User: The target is a Roadblock/LC7 domain-containing protein from a Calditrichota bacterium: MIRQFFLQVIEQKGTEAIGIFSHDGKMLDNWLASGSSDNVLKDLGETFLHIYSVLSRPDMAELKEIQISFDKGMVFARASERFYLLVIQRHNANPNLIRMAANCGIHELENHRKGQRMIRKLPEQSLSKKHFNELDEVEKIMLDHIMR

The starting design is a 69-residue minibinder: MNKLEKFVKDFIKALKELFPDWDIEKMKPSYYFEEKDGKRYLIVIFEVYLKKDNGATMYMYVEYKFKID

The predicted pose of the binder on its target:
Amino acid sequence: MIRQFFLQVIEQKGTEAIGIFSHDGKMLDNWLASGSSDNVLKDLGETFLHIYSVLSRPDMAELKEIQISFDKGMVFARASERFYLLVIQRHNANPNLIRMAANCGIHELENHRKGQRMIRKLPEQSLSKKHFNELDEVEKIMLDHIMR
Amino acid sequence: MNKLEKFVKDFIKALKELFPDWDIEKMKPSYYFEEKDGKRYLIVIFEVYLKKDNGATMYMYVEYKFKID
Repeated sequence: MIRQFFLQVIEQKGTEAIGIFSHDGKMLDNWLASGSSDNVLKDLGETFLHIYSVLSRPDMAELKEIQISFDKGMVFARASERFYLLVIQRHNANPNLIRMAANCGIHELENHRKGQRMIRKLPEQSLSKKHFNELDEVEKIMLDHIMR
Repeated sequence: MNKLEKFVKDFIKALKELFPDWDIEKMKPSYYFEEKDGKRYLIVIFEVYLKKDNGATMYMYVEYKFKID
């Protein structure tokens, strides 16, 4: 699924990992540049679920997109109705190009029969609160991935 | 406008809850209107620059979408 819809993201310089998650934080699919463990994506998936829950407002605003950039790398996150995407990038990635490519991939996924079939099977779920070491956790996970 | 001001204040409060050890150095709010399929939307964007006591920096881009009647 990721190789079909996010090839343009995969081909961008600096892309390290891509994950698709249901709104309960379960990883549905992933791609890893080095073929290493998906533990970083799972940890970031749970962390971004919390970030979405804190930043989300019940008062009619839809939180669509978050991009967080650190000295060593960045994470792009975009929520759709029943899933969210994470893209992990090195500091040498162009954040605007990755954002544009990721948004194109999401659009293709949402308009493709295979993607729509996957989306219809996903539960609607409220974002949940978790215990947090919020920013330090994101940075640590990113650094552990990049430093390997 | 009173509603938008409250939203900005609530966003800042949530951001401080998420990142209690980080100082907001600068925040650039912006907005624009979008029309699609006969429906109107307000897009609100926050670009936030944060700094920690140890000199670490963080940039955040956060985008919200409001449906307008």

Where do they meet?

Advisor: The binder's third strand pairs with a target strand spanning Glu62 to Phe70, while its first helix rests against target Ile51, Val54 and Leu55. All structures and outcomes here come from computer prediction, not measurement. Each trial makes substitutions in the incumbent, the best binder so far, and is compared with it.

User: Is Lys65Leu predicted to compromise binding?

Advisor: No, it roughly matches the incumbent, so Lys65 stays. Both residues hydrogen-bond backbone to backbone with target Glu62 and lie against target Lys64, suggesting the charge matters little.

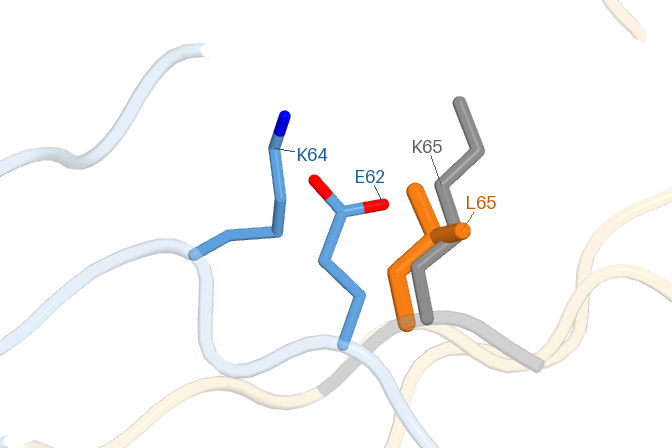
Lys65Leu beside target Glu62 and Lys64, with the old side chain gray, the new one orange and target residues blue. Here and below, any dashes link polar atoms that lie close in one sampled model; some don't hold up in repeat predictions, and the text doesn't count them.

User: Is Leu18Phe+Met60Glu likely to be harmful?

Advisor: Yes, likely very harmful, and no reliable pose emerges. Binder Leu18 normally nestles against target Ile51, Val54 and Leu55, and binder Met60 against target Ile68. Extra bulk or a charge could disrupt these hydrophobic contacts.

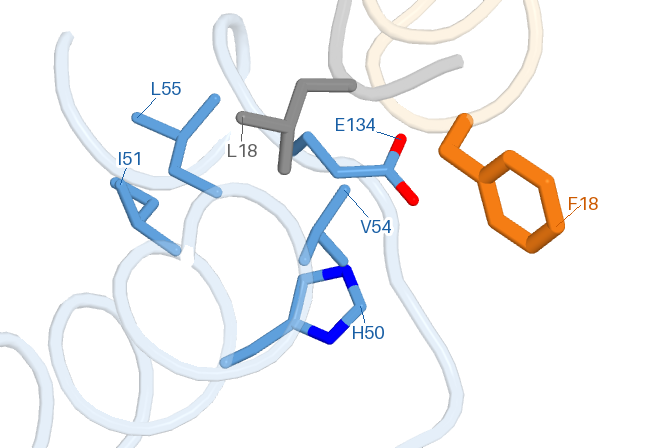
Leu18Phe, laid onto the earlier pose, near target Ile51, Val54 and Leu55.

User: Does Thr57Arg+Phe66Tyr weaken predicted binding?

Advisor: No, binding looks unaffected, and the incumbent stands. Arginine gives up threonine's hydrogen bond to target Asp71 and only grazes that area, so the bond seems dispensable. Tyrosine keeps phenylalanine's contact with target Ala61.

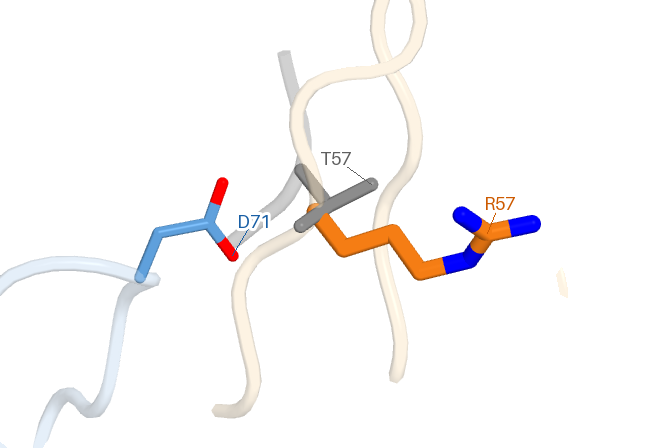
Thr57Arg beside target Asp71.

User: Is Leu15Lys+Glu63Asn tolerated without loss of predicted affinity?

Advisor: Yes, with affinity about unchanged, so neither is adopted. Lysine loses leucine's faint contact with target Leu55. Asparagine removes a negative charge near target Glu65 and preserves the backbone bonds to target Lys64 and Glu65, which probably matter more.

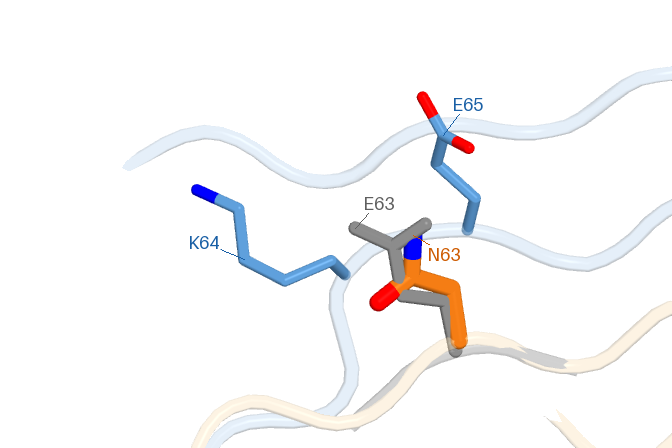
Glu63Asn beside target Lys64 and Glu65.

User: How would you classify the predicted effect of Glu17His+Thr57Tyr+Met58Glu?

Advisor: Strongly affinity-reducing. The pose shifts, and neither histidine nor tyrosine holds a steady contact. Binder Met58 lies against target Ile68 and Phe70, whereas glutamate reaches only Phe70. A charge may suit that oily surface poorly, though it isn't tested alone.

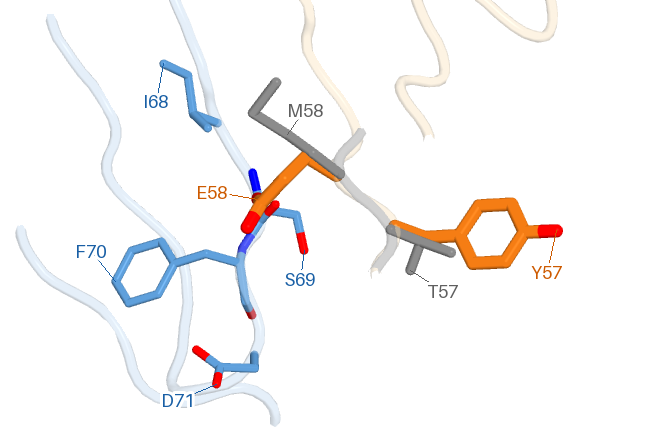
Met58Glu and Thr57Tyr near target Ile68, Phe70 and Asp71, with the old binder laid onto the new pose.

User: Does Asp10Glu+Lys65Glu compromise modelled binding?

Advisor: No, it's an improvement and becomes the incumbent. Binder Asp10 sits near the similarly charged target Asp59, while the longer glutamate forms a salt bridge and a backbone hydrogen bond with target Arg57. Binder Glu65 keeps the strand pairing despite a like charge at target Glu62. Binder Phe19 also gains target Leu143, and binder Trp22 and Met58 gain target Met147.

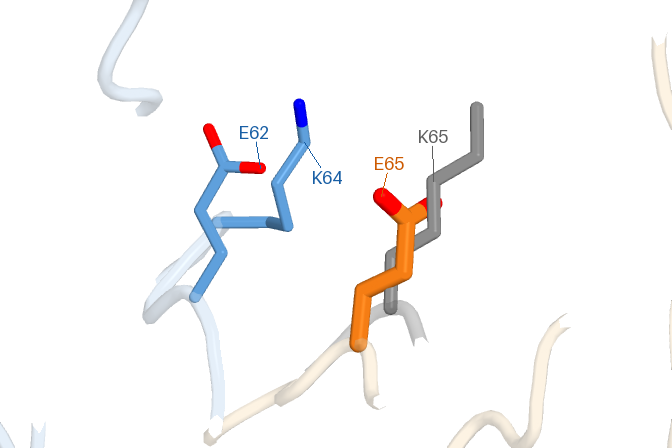
Lys65Glu beside target Glu62 and Lys64.

User: Is Phe11Tyr+Thr57Ile+Tyr64Trp likely to hurt binding?

Advisor: Yes, likely by a wide margin. Positions 11 and 57 keep their contacts. Tryptophan touches more target residues but loses tyrosine's hydrogen bond to the target Leu55 backbone, and binder Phe7 leaves target Ala61. The larger ring may fit poorly, but the blame could be shared.

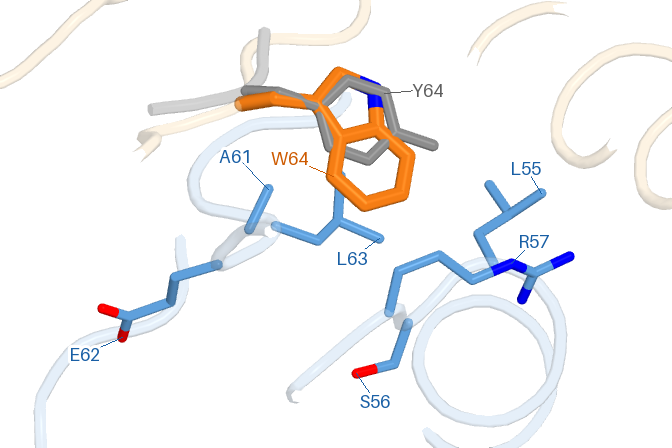
Tyr64Trp among target Leu55, Arg57, Ala61 and Leu63.

User: Does Glu10Lys+Leu18Asn+Tyr64Trp weaken computed binding?

Advisor: Yes, greatly, and the pose moves. Lysine cannot form the salt bridge with target Arg57. Polar asparagine keeps only target Val54 of leucine's three partners, and tryptophan again lacks the bond to target Leu55. Any of these could contribute.

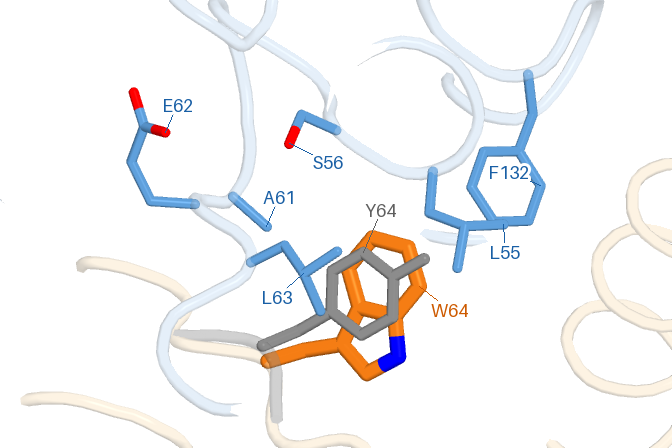
Tyr64Trp near target Leu55, Leu63 and Phe132, with the old binder laid onto the new pose.

User: Is Leu18Ala+Val62Leu+Phe66Leu tolerated in the predictions?

Advisor: No, affinity is lost. Alanine no longer reaches target Ile51, binder position 62 trades target Leu55 for Leu63 and Ile66, and position 66 loses target Met60. Binder Phe11 also leaves target Leu55, so thinner hydrophobic coverage is a plausible cause.

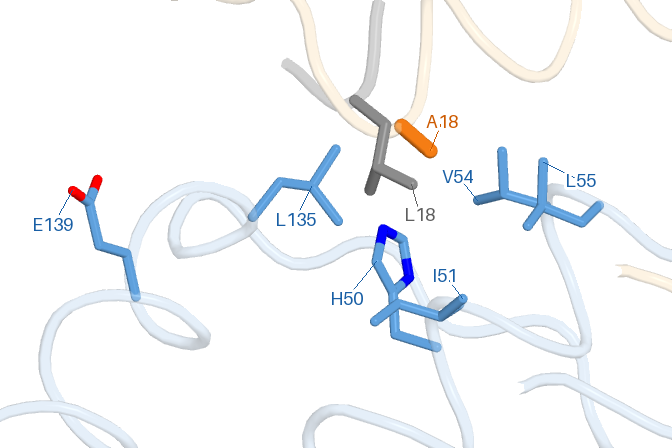
Leu18Ala near target Ile51, Val54 and Leu55.

User: Is Lys52Arg predicted to be affinity-enhancing, affinity-reducing or neutral?

Advisor: Neutral, so lysine stays. It only brushes target Asp144, and arginine finds no lasting partner. The pose shifts and contacts with target Leu143 and Met147 disappear, suggesting they contribute little.

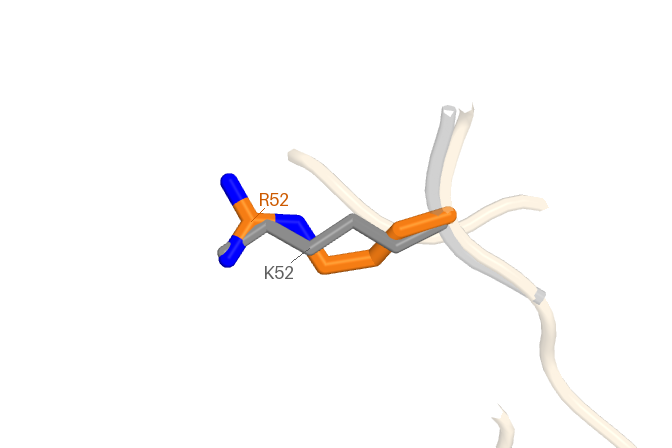
Lys52Arg, with the old binder laid onto the new pose and no target residue close enough to draw.

User: Is Asp21Tyr+Met60His+Glu63Gln expected to compromise binding?

Advisor: Yes, severely. Position 21 has no stable contact either way. Glutamine exchanges a salt bridge with target Arg78 for a hydrogen bond to target Arg99. Histidine still meets target Ile68, but the pose shifts and binder Met58 loses that residue. As with glutamate earlier, polarity at binder position 60 is a suspect.

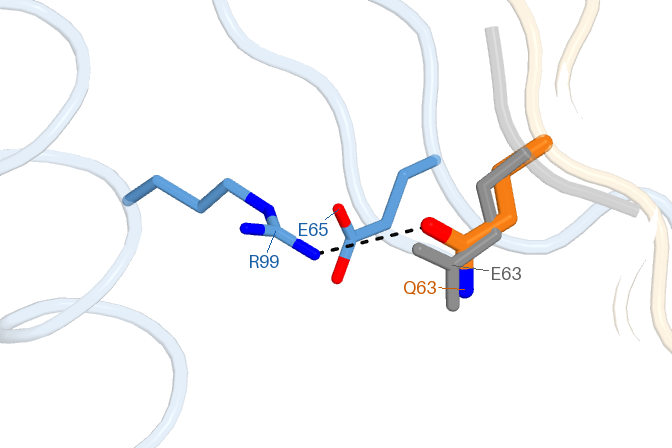
Glu63Gln near target Glu65 and Arg99, with the old binder laid onto the new pose.

User: Is Glu65Leu likely to be harmful?

Advisor: No, likely neutral, and glutamate stays. Leucine removes the like charge near target Glu62 while keeping the backbone bond and the contact with target Lys64. This position seems indifferent, which points to Asp10Glu as the source of the earlier gain.

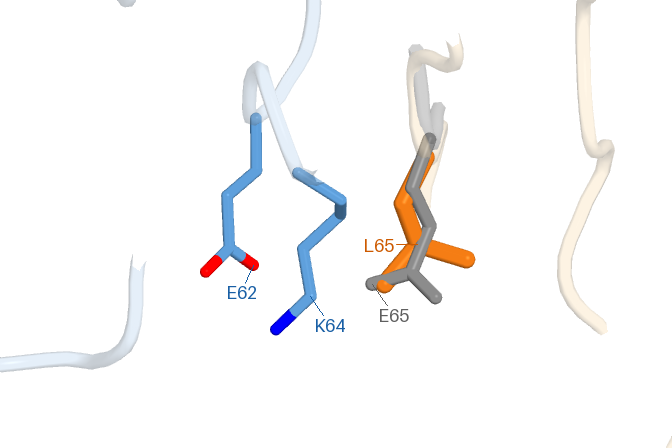
Glu65Leu beside target Glu62 and Lys64.

User: Does Ala14Gly weaken modelled binding?

Advisor: No, it strengthens it and is carried forward. Alanine presses on target Val54, whereas glycine merely skims Val54 and Leu55. Binder Glu17 now settles against Val54. Removing the methyl may let the helix sit more comfortably, although glycine usually destabilizes helices.

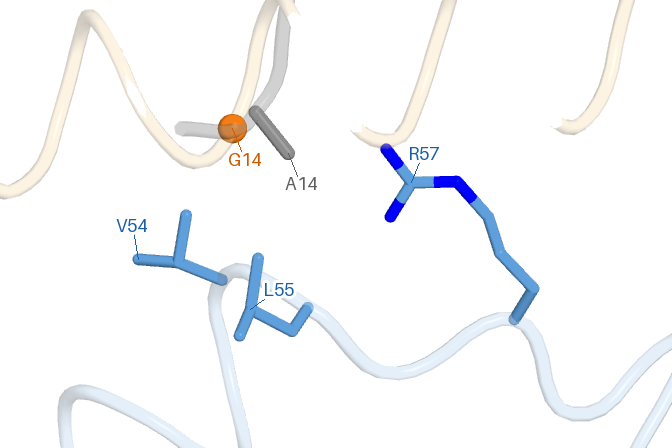
Ala14Gly near target Val54, Leu55 and Arg57.

User: Is Phe19Tyr+Tyr61Arg+Phe66Met tolerated without loss of predicted affinity?

Advisor: Yes, and affinity even improves, making this the incumbent. Arginine keeps tyrosine's backbone bond to target Gln67 and adds a salt bridge with target Glu65, despite the nearby target Arg99. Tyr19 gains slight contact with target Ile51 and Ile68, and Met66 retains target Ala61. Binder Trp22 and Lys52 now bond with target Glu137, while binder Glu63 loses target Arg78. No single substitution can be credited.

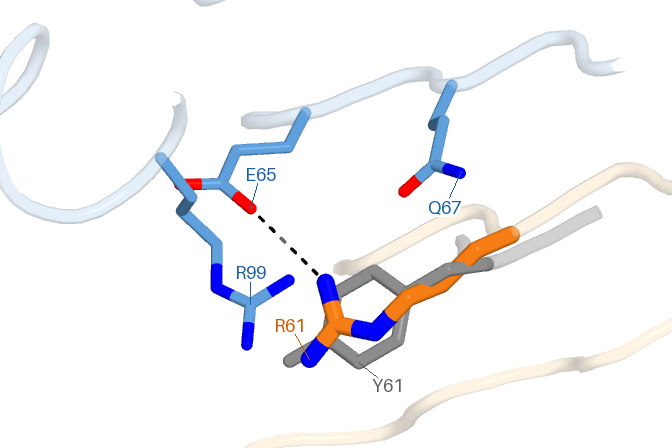
Tyr61Arg beside target Glu65, Gln67 and Arg99.

User: How does Leu15Glu+Leu18Met rate in the predictions?

Advisor: Strongly affinity-reducing. Methionine keeps all three of leucine's partners, and position 15 still grazes target Leu55. However, binder Trp22 loses target Glu137, Glu17 loses target Val54, and Asp21 approaches the like charge of target Asp136. The helix end and following loop may be seated less well.

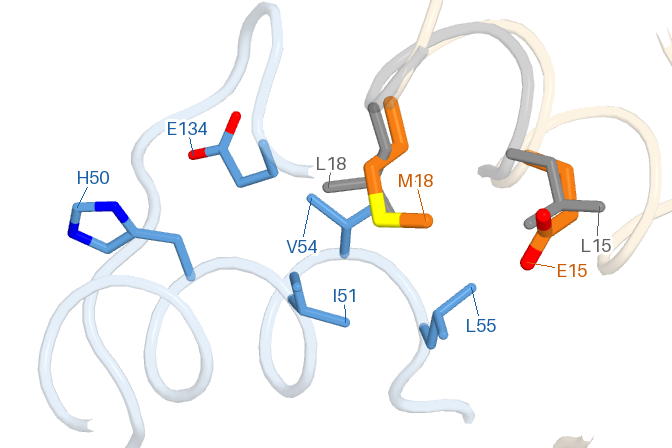
Leu18Met and Leu15Glu near target Ile51, Val54 and Leu55.

User: Does Leu15Phe compromise predicted binding?

Advisor: Yes, heavily. Both side chains only just reach target Leu55, and binder Trp22 stops resting against target Glu137. These small contact changes don't explain so large a drop.

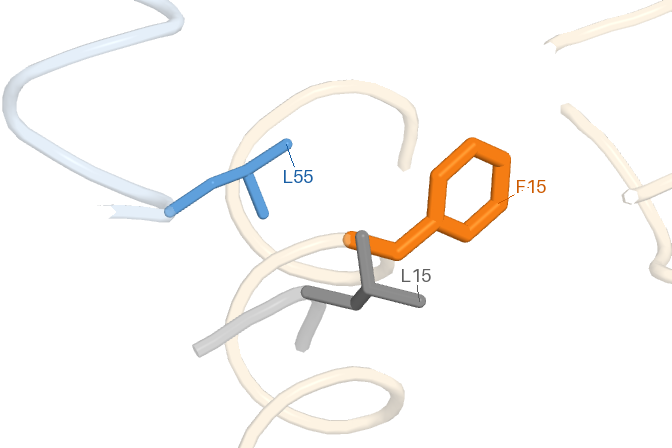
Leu15Phe near target Leu55.

User: Which design is best overall?

Advisor: The one carrying Asp10Glu+Ala14Gly+Phe19Tyr+Tyr61Arg+Lys65Glu+Phe66Met. It is predicted to bind far better than the start, with a confidently modelled interface: MNKLEKFVKEFIKGLKELYPDWDIEKMKPSYYFEEKDGKRYLIVIFEVYLKKDNGATMYMRVEYEMKID

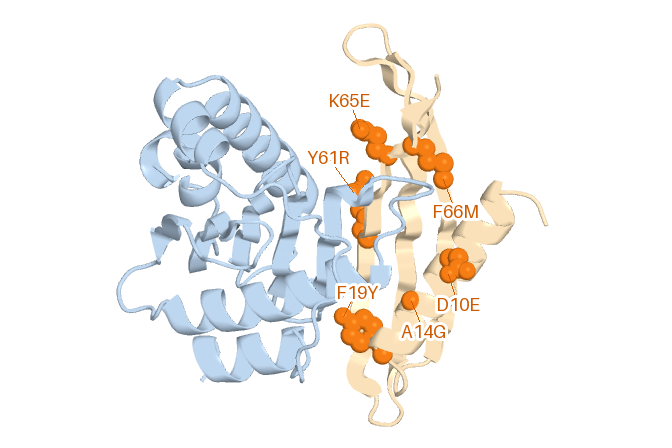
The final complex, with the target pale blue, the binder pale orange and side chains that differ from the start as orange spheres.

User: What does this target want from a binder?

Advisor: The predictions favor a strand whose backbone pairs with the target's at binder positions 59, 61, 63 and 65, beside a helix covering target Ile51, Val54 and Leu55. That hydrophobic patch suits binder Phe11 and Leu18, with tiny glycine at 14. Methionines at binder positions 58 and 60 suit target Ile68, and Tyr64 supplies a hydroxyl to the target Leu55 backbone.

Around the edges, the favored design pairs opposite charges: binder Glu10 with target Arg57, Arg61 with target Glu65, and Lys52 with target Glu137. Binder position 65 accepts lysine, glutamate or leucine.

The predictions argue most directly against phenylalanine at 15. Replacing Leu18, putting polar residues at 58 or 60, and using tryptophan at 64 also look risky, though those appear only alongside other substitutions.